Scientist: A methionine on a helix of the target, a carrier domain-containing protein from Rhodospirillales, meets two phenylalanines of our nanobody.

The target is: MSVPPAPRDLIATALECDPDSLSDESGLGSHPQWDSMGHMAVMLALEAHYGVAISDATIRAYASFPSIRELYASLAPPGPVADGG

The starting binder is: QVQLVESGGGSVQAGGSLRLSCAASGSISNIEFMGWYRQAPGKQRELVAAILRRGKTYYADFVKGRFTISRDNAKNTVYLQMNSLKPEDTAVYYCKAVEFVDSPSLTLRNYWGQGTQVTVSS

Modelled complex:
């Protein structure tokens, strides 16, 4: 059983980008690697680690770095998820 | 329209292996990913593994290292090689395909197979 990645690392792995390239302005259409295919990769990573179902609603709701950090806060039980932002 | 047909399920002893197949037909050029989900009695359906159009793969945390998803593009078929099976892997396994209906709008269409039973005895 592996430790789930922090939000920055989850997104960077999915997009195959430098984690430091992600900022509070990063999201679908506003980051070079965050196109529709990249966003599907981010959503699959969220489903694989947290069971977030992929739907019209969730794919739109979690299309930015800040929205995914907010999602983490709502999903995490105390302790295991790193607050790495 | 996309049609998905699963095969390869069955019964095995703990520690055994099975290989699931999912053949896709129809209008498959817009499929963004295909994957395997499972549902055990009394549990919600959960992702097992997925493969994106460009070949990147994803695995749920519980299956990493034991299962391998792969794709044969010539046959439009996705496979799940399941090794080191445990009784807790017992479930109905479903193939799923997802396409963007309209990529700029992020509207999705989901296609599901009928499911194939996997039973792992201790």
């Amino acid at each position: 059983m592996s430790v789930p990645p922090a939000p920055r690392d989850l997104i960077a792995t999915a997009l195959e980008c430098d984690p430091d390239s992600l900022s509070d302005e990063s999201g679908l259409g506003s980051h070079p690697q965050w196109d529709s295919m990249g966003h599907m990769a981010v959503m699959l990573a969220l489903e694989a680690h947290y069971g977030v179902a992929i739907s019209d609603a969730t794919i739109r709701a979690y299309a930015s770095f800040p929205s995914i950090r907010e999602l983490y806060a709502s999903l995490a039980p105390p302790g295991p998820v790193a607050d790495g932002g | 329209q996309v049609q998905l047909v699963e095969s390869g399920g069955g019964s095995v002893q703990a520690g055994g292996s099975l290989r699931l197949s999912c053949a896709a037909s129809g209008s498959i050029s817009n499929i963004e990913f295909m994957g395997w989900y499972r549902q055990a009695p009394g549990k919600q359906r959960e992702l097992v593994a997925a493969i994106l159009r460009r070949g990147k793969t994803y695995y749920a945390d519980f299956v990493k290292g034991r299962f391998t998803i792969s794709r044969d593009n010539a046959k439009n078929t996705v496979y799940l090689q399941m090794n080191s099976l445990k009784p807790e892997d017992t479930a109905v396994y479903y193939c799923k395909a997802v396409e963007f209906v309209d990529s700029p709008s992020l509207t999705l269409r989901n296609y599901w197979g009928q499911g194939t039973q996997v039973t792992v005895s201790s």

Colleague: That is target Met40. Numbering runs sequentially along each chain, without an antibody scheme. All structures and binding effects here are computed predictions, not laboratory measurements.

Scientist: The first step is Val98Tyr/Leu106Arg, in the binder's CDR3 loop. Val98 grazes target Met40, and Leu106 rests against target Leu28 and Arg60. Is the variant predicted to bind more tightly?

Colleague: No, far less tightly, and it has no reliable placement. An arginine beside target Arg60 may be repelled, though the bulkier tyrosine could also interfere. The start remains the parent sequence, which only an improvement replaces.

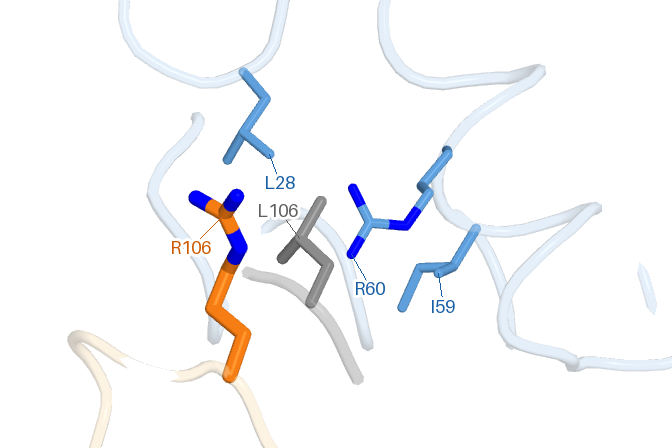
Leu106Arg overlaid on the earlier pose near target Leu28, Ile59 and Arg60, with the old side chain gray, the new orange and target residues blue. The close-ups each come from a single predicted structure, whose polar contacts are dashed; some don't hold up in repeat predictions, and the text doesn't count them.

Scientist: Binder Tyr58 contacts target Ala41, Leu44 and Ala45, and Leu108 contacts target Ile54, Ser55 and Ile59. The backbones of binder Ser105 and Leu108 hydrogen-bond to target Arg60 and Asp56, respectively. Does Tyr58Leu/Ser105Trp/Leu108Asn change the modelled hold?

Colleague: Yes, it loosens. Leu58 keeps only target Leu44, Trp105 reaches target Leu28, Gly29 and Ser36, and Asn108 hydrogen-bonds to target Asp56. These gains probably cannot repay the lost hydrophobic contact.

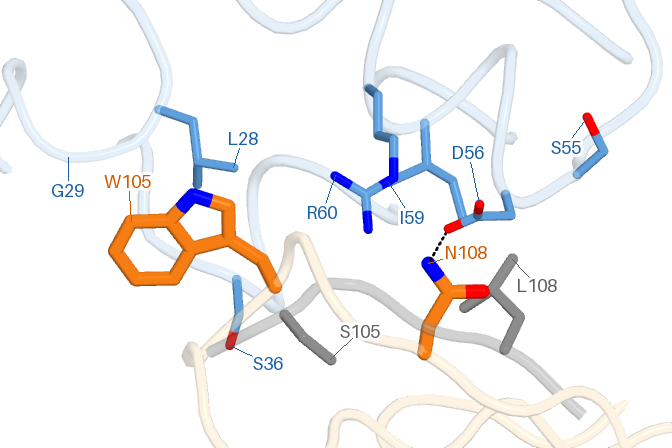
Leu108Asn and Ser105Trp near target Leu28, Ser36, Asp56 and Arg60.

Scientist: Assume Phe33Leu/Arg54Phe/Leu106His. Binder Phe33, in CDR1, touches target Met40, Leu44 and Ile54; Arg54, in CDR2, touches target Met37; Leu106 meets target Leu28 and Arg60. Is binding predicted to drop?

Colleague: Yes, sharply. No dependable pose emerges, so less coverage of the hydrophobic patch is only a possible cause.

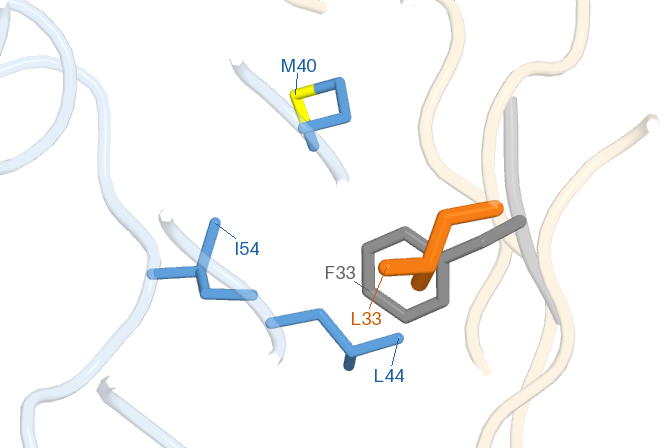
Phe33Leu beside target Met40, Leu44 and Ile54.

Scientist: Phe33Trp/Arg54Tyr/Ser105Gly replaces the same phenylalanine and arginine, plus the serine bonded to target Arg60. What affinity change is expected?

Colleague: A decrease. Both new rings keep the old partners, but Gly105 loses the bond, and binder Leu52, Phe100 and Leu108 shed contacts. Glycine may slacken the loop, or tryptophan may crowd its neighbours.

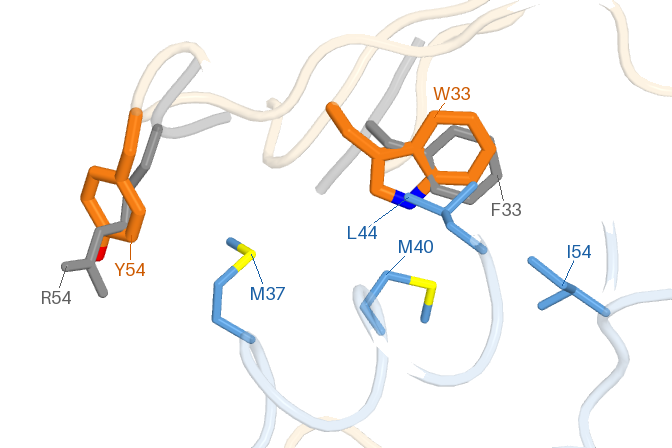
Phe33Trp and Arg54Tyr with target Met37, Met40, Leu44 and Ile54.

Scientist: Binder Phe100 lies against target Ser36, Met40 and Ile59, Ser103 brushes target Ser36, and Leu106 meets target Leu28 and Arg60. Does Phe100Gln/Ser103Asn/Leu106Phe strengthen predicted binding?

Colleague: No, it weakens. Gln100 hydrogen-bonds to target Ser36, Asn103 has no stable partner, and Phe106 spreads onto target His39, Met40 and Ile59 while leaving Arg60. Its ring may be a poor substitute for the one removed at 100.

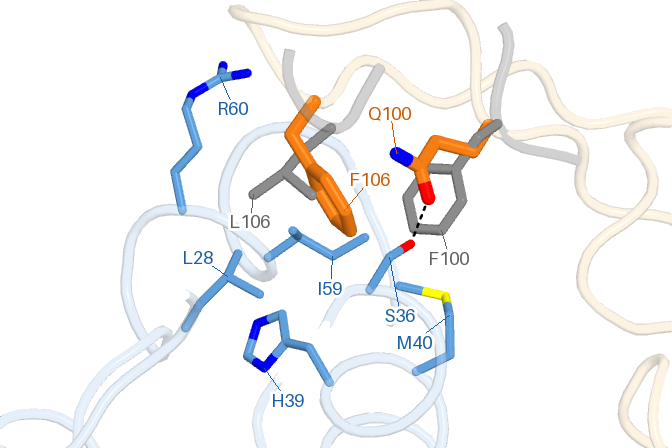
Leu106Phe and Phe100Gln among target Leu28, Ser36, Met40 and Ile59.

Scientist: Leu52Tyr/Phe100Gln/Leu108Tyr changes a CDR2 leucine touching target Met40, Ala41 and Leu44, plus the CDR3 residues covering target Ile59. Is the modelled binding tighter?

Colleague: No, much weaker, with no trustworthy pose. The tyrosines may be too large for the leucines' places, while glutamine gives up hydrophobic surface.

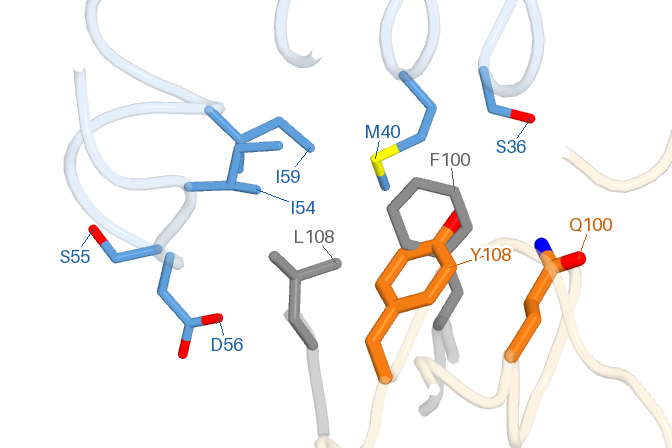
Leu108Tyr and Phe100Gln overlaid on the earlier pose near target Ser36, Met40, Ile54 and Ile59.

Scientist: Leu52Arg/Ser105Thr/Leu108Gln replaces those same leucines and the serine bonded to target Arg60. Does the predicted hold differ?

Colleague: Yes, it falls greatly, and the binder's placement is uncertain. Burying charged or polar groups against this greasy surface is probably costly.

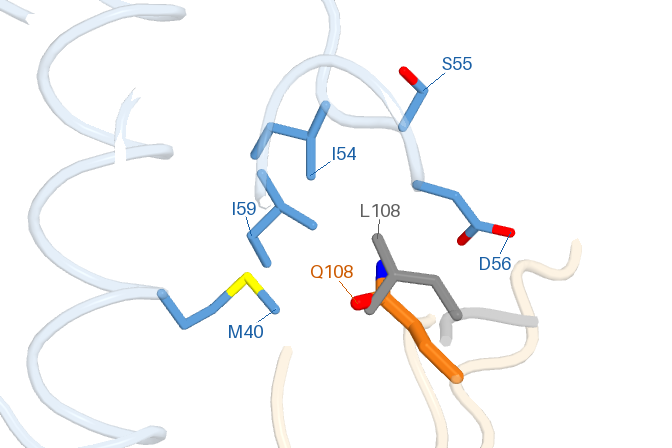
Leu108Gln overlaid on the earlier pose near target Ile54, Asp56 and Ile59.

Scientist: Suppose Ser105Thr/Leu108Ile/Asn110Leu. Ser105 bonds to target Arg60, Leu108 lies along target Ile54 to Asp56 and Ile59, and Asn110 has no regular partner. Is binding predicted to fall?

Colleague: No, to rise. The pose shifts: Ile108 meets target Ile59 and Arg60, Leu110 takes over target Ile54 to Asp56, and Thr105 sits free. Binder Glu32 gains a hydrogen bond to target Ser36. Broader hydrophobic coverage may help, though no edit is isolated. All three enter the parent sequence.

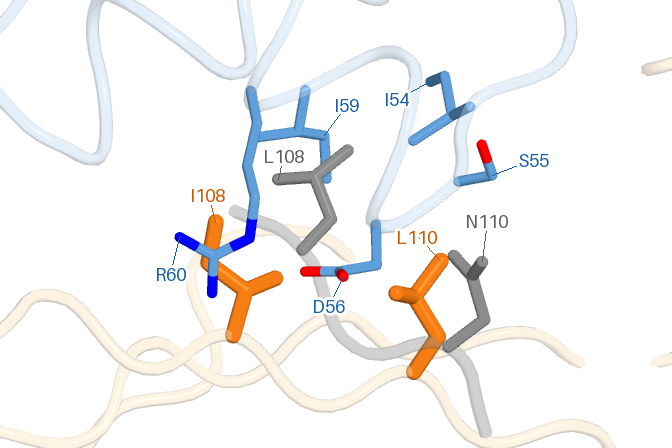
Leu108Ile and Asn110Leu near target Ile54, Asp56, Ile59 and Arg60, with the old binder overlaid on the new pose.

Scientist: Binder Arg54 now touches target Met37, Val98 touches target Met40, and Thr107 skims target Arg60. What is the expected affinity change for Arg54Trp/Val98His/Thr107Ser?

Colleague: A large decrease, without a credible pose. One possibility is that the larger, more polar histidine fits badly against target Met40.

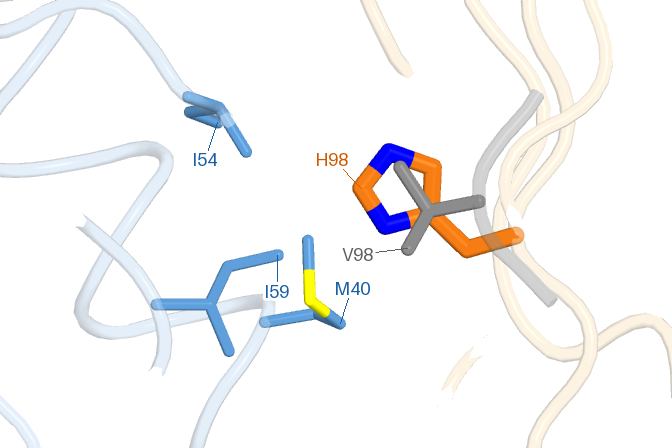
Val98His beside target Met40, Ile54 and Ile59.

Scientist: Binder Phe33 currently covers target Met40 and Ile54, while Arg53 just reaches target Met37. Does Phe33Lys/Arg53Lys strengthen the computed hold?

Colleague: No, it becomes far weaker, and no arrangement is convincing. Putting a charge in the hydrophobic centre seems a likelier cause than the conservative edit at 53.

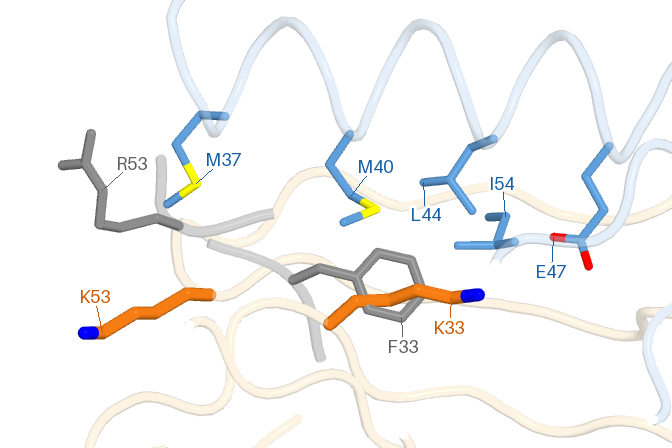
Phe33Lys and Arg53Lys near target Met37, Met40, Leu44 and Ile54.

Scientist: Phe33Leu/Arg54Tyr/Thr107Gln removes that ring too, with the arginine on target Met37 and the threonine skimming target Arg60. Is tighter binding predicted?

Colleague: No, looser. Leu33 touches target Met40 and Leu44 but not Ile54, which binder Leu110 also leaves. Tyr54 keeps target Met37, and Gln107 has no lasting contact. Uncovering target Ile54 may be the cost.

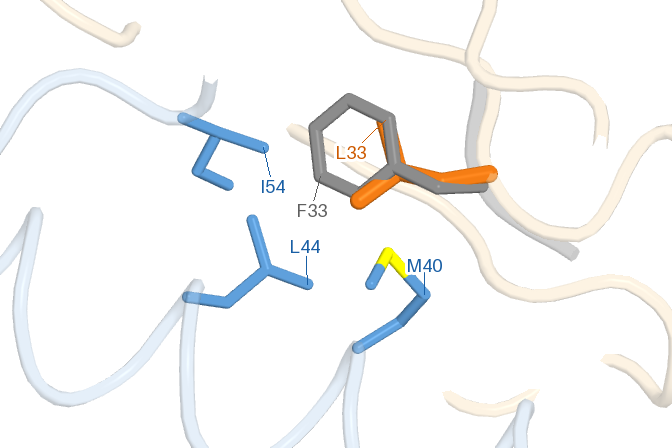
Phe33Leu with target Met40, Leu44 and Ile54.

Scientist: Binder Phe100 touches target Ser36 and Met40, Ser103 is free, and Leu110 covers target Ile54 to Asp56. With Phe100Tyr/Ser103Ile/Leu110Ser, does the modelled hold change?

Colleague: Yes, it improves, and the pose shifts again. Tyr100 contacts target Ser36, Met40 and Ile59 and hydrogen-bonds to that serine's backbone. Ile103 also meets target Ser36, Ser110 disengages, and binder Phe33 regains target Leu44. Tyrosine plausibly adds a polar anchor while preserving the ring, but its share cannot be separated. All three edits carry forward.

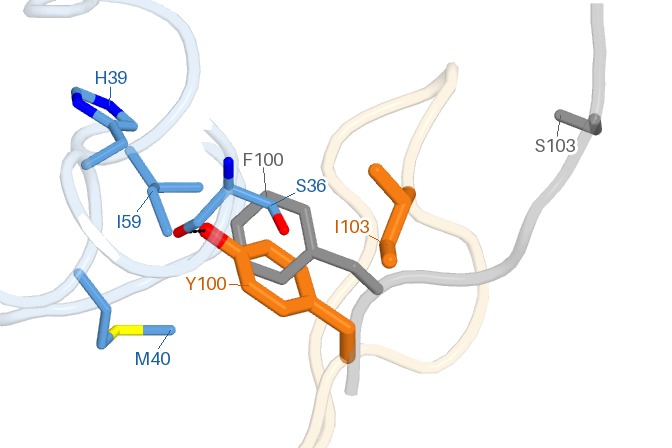
Phe100Tyr and Ser103Ile beside target Ser36, His39, Met40 and Ile59.

Scientist: Assume Phe33Trp/Tyr58Met/Lys96Trp. Phe33 covers target Met40, Leu44 and Ile54, Tyr58 covers target Ala41, Leu44 and Ala45, and Lys96 grazes target Ile54. Is a drop in binding predicted?

Colleague: Yes, a steep one. Trp96 meets target Ile54 while Trp33 loses it, Met58 lacks target Ala45, and binder Glu32 and Leu52 leave target Met40. The tryptophans may overcrowd the centre.

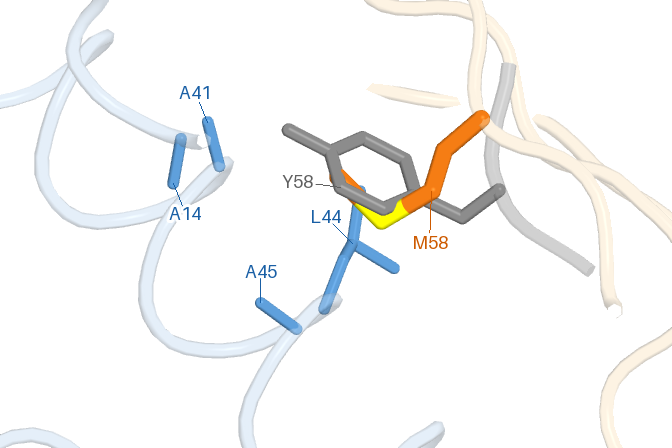
Tyr58Met near target Ala14, Ala41, Leu44 and Ala45.

Scientist: Tyr58Ile/Ile108Leu replaces that same tyrosine and restores leucine at 108, where isoleucine now lies along target Ile54 to Asp56. What is expected for affinity?

Colleague: An increase. Ile58 contacts target Ala41 and Leu44, and Leu108 contacts target Ser55 and Ile59, keeping the backbone bond to target Asp56. Binder Lys56 loses its hydrogen bond to target Ala14 but settles against that residue and target Ala41. The smaller residue at 58 may make room for it, or leucine may fit this pose better. Both edits join the parent sequence.

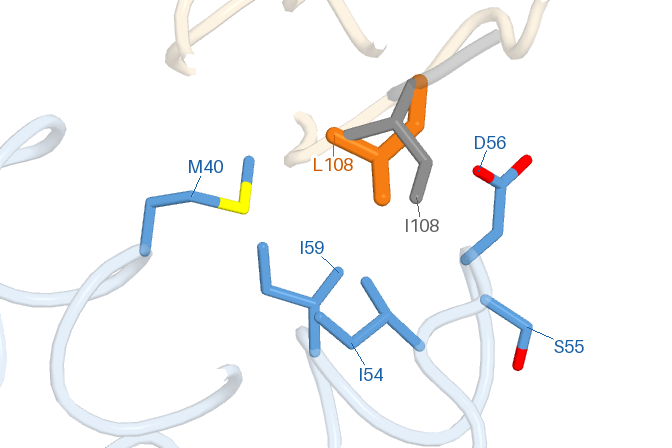
Ile108Leu beside target Ile54, Ser55, Asp56 and Ile59.

Scientist: Binder Arg53 and Arg54 lean on target Met37, and Tyr100 bonds to target Ser36 while covering Met40 and Ile59. Does Arg53Leu/Arg54Lys/Tyr100Arg strengthen predicted binding?

Colleague: No, it weakens greatly. Leu53 keeps target Met37, but Lys54 hardly reaches it, and Arg100 only grazes target Ser36. Binder Ile103 and Leu106 lose contacts too, suggesting that the ring supports the surrounding loop.

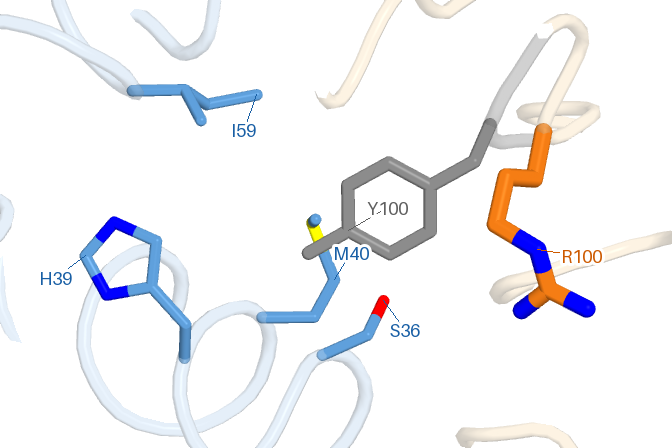
Tyr100Arg near target Ser36, His39, Met40 and Ile59.

Scientist: Leu52Val/Ile58Leu/Tyr100Trp changes that tyrosine and the residues sharing target Ala41 and Leu44, with Leu52 also touching target Met40. Is the variant modelled as binding more tightly?

Colleague: No, less tightly. Trp100 keeps the ring's partners without the hydrogen bond, Val52 scarcely reaches target Leu44, and Leu58 trades target Ala41 for Ala45. Valine's short reach and the missing bond may both matter.

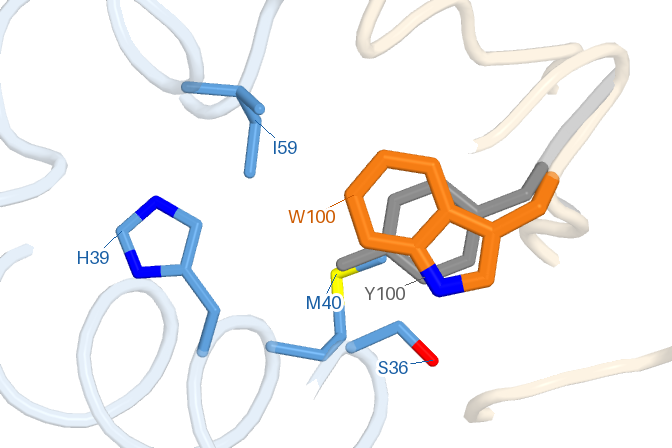
Tyr100Trp with target Ser36, His39, Met40 and Ile59.

Scientist: Binder Arg53 touches target Met37, Tyr59 brushes target Ala48, and Tyr100 still spans target Ser36, Met40 and Ile59. Does Arg53Tyr/Tyr59Met/Tyr100Leu alter the predicted hold?

Colleague: Yes, it weakens. Tyr53 and Met59 keep similar contacts, but Leu100 only skims target Ser36 and Ile59, and binder Leu106 loses its backbone bond to target Arg60. Losing the ring at 100 probably outweighs a new salt bridge from binder Arg54 to target Asp35.

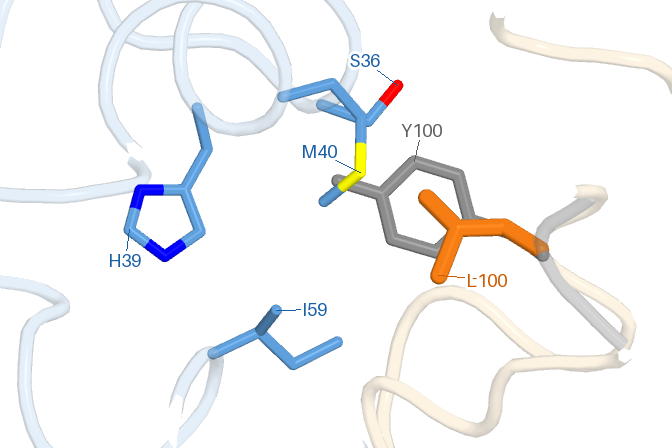
Tyr100Leu beside target Ser36, His39, Met40 and Ile59.

Scientist: Which design comes out best overall?

Colleague: The one carrying Tyr58Ile/Phe100Tyr/Ser103Ile/Ser105Thr/Asn110Ser, with position 108 back at leucine. It is predicted to bind far better than the start, with a confidently modelled interface.

Its sequence is: QVQLVESGGGSVQAGGSLRLSCAASGSISNIEFMGWYRQAPGKQRELVAAILRRGKTIYADFVKGRFTISRDNAKNTVYLQMNSLKPEDTAVYYCKAVEYVDIPTLTLRSYWGQGTQVTVSS

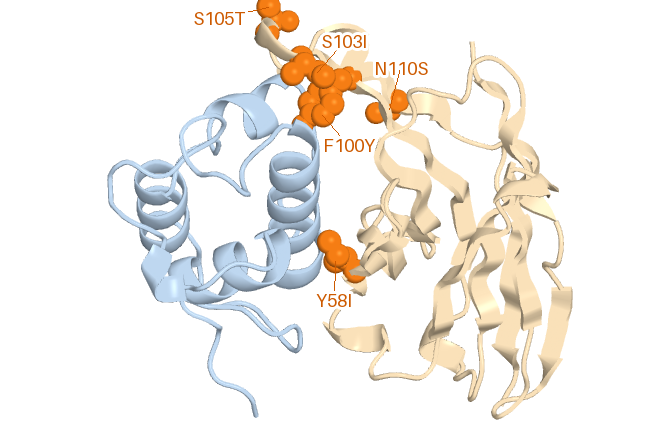
The final complex, with the target pale blue, the binder pale orange and side chains that differ from the start as orange spheres.

Scientist: So what does this target want from a binder?

Colleague: Since the edits come in groups, each preference is an inference. The predictions favor snug hydrophobic cover for target Met40, Ala41, Leu44 and Ile54, supplied by binder Phe33, Leu52 and Ile58. In CDR3 they favor tyrosine at 100, pairing a ring with a hydrogen bond to the backbone of target Ser36, and aliphatic side chains at 106 and 108, whose backbones bond to target Arg60 and Asp56.

Around that core, binder Tyr37, Lys56 and Asp61 make polar links to target Glu47, Glu16 and His49, respectively, though no step tests them. The predictions disfavor combinations that put charge at binder positions 33, 52, 100 or 106, make 108 polar, remove the ring at 33 or 100, or crowd the centre with larger aromatics.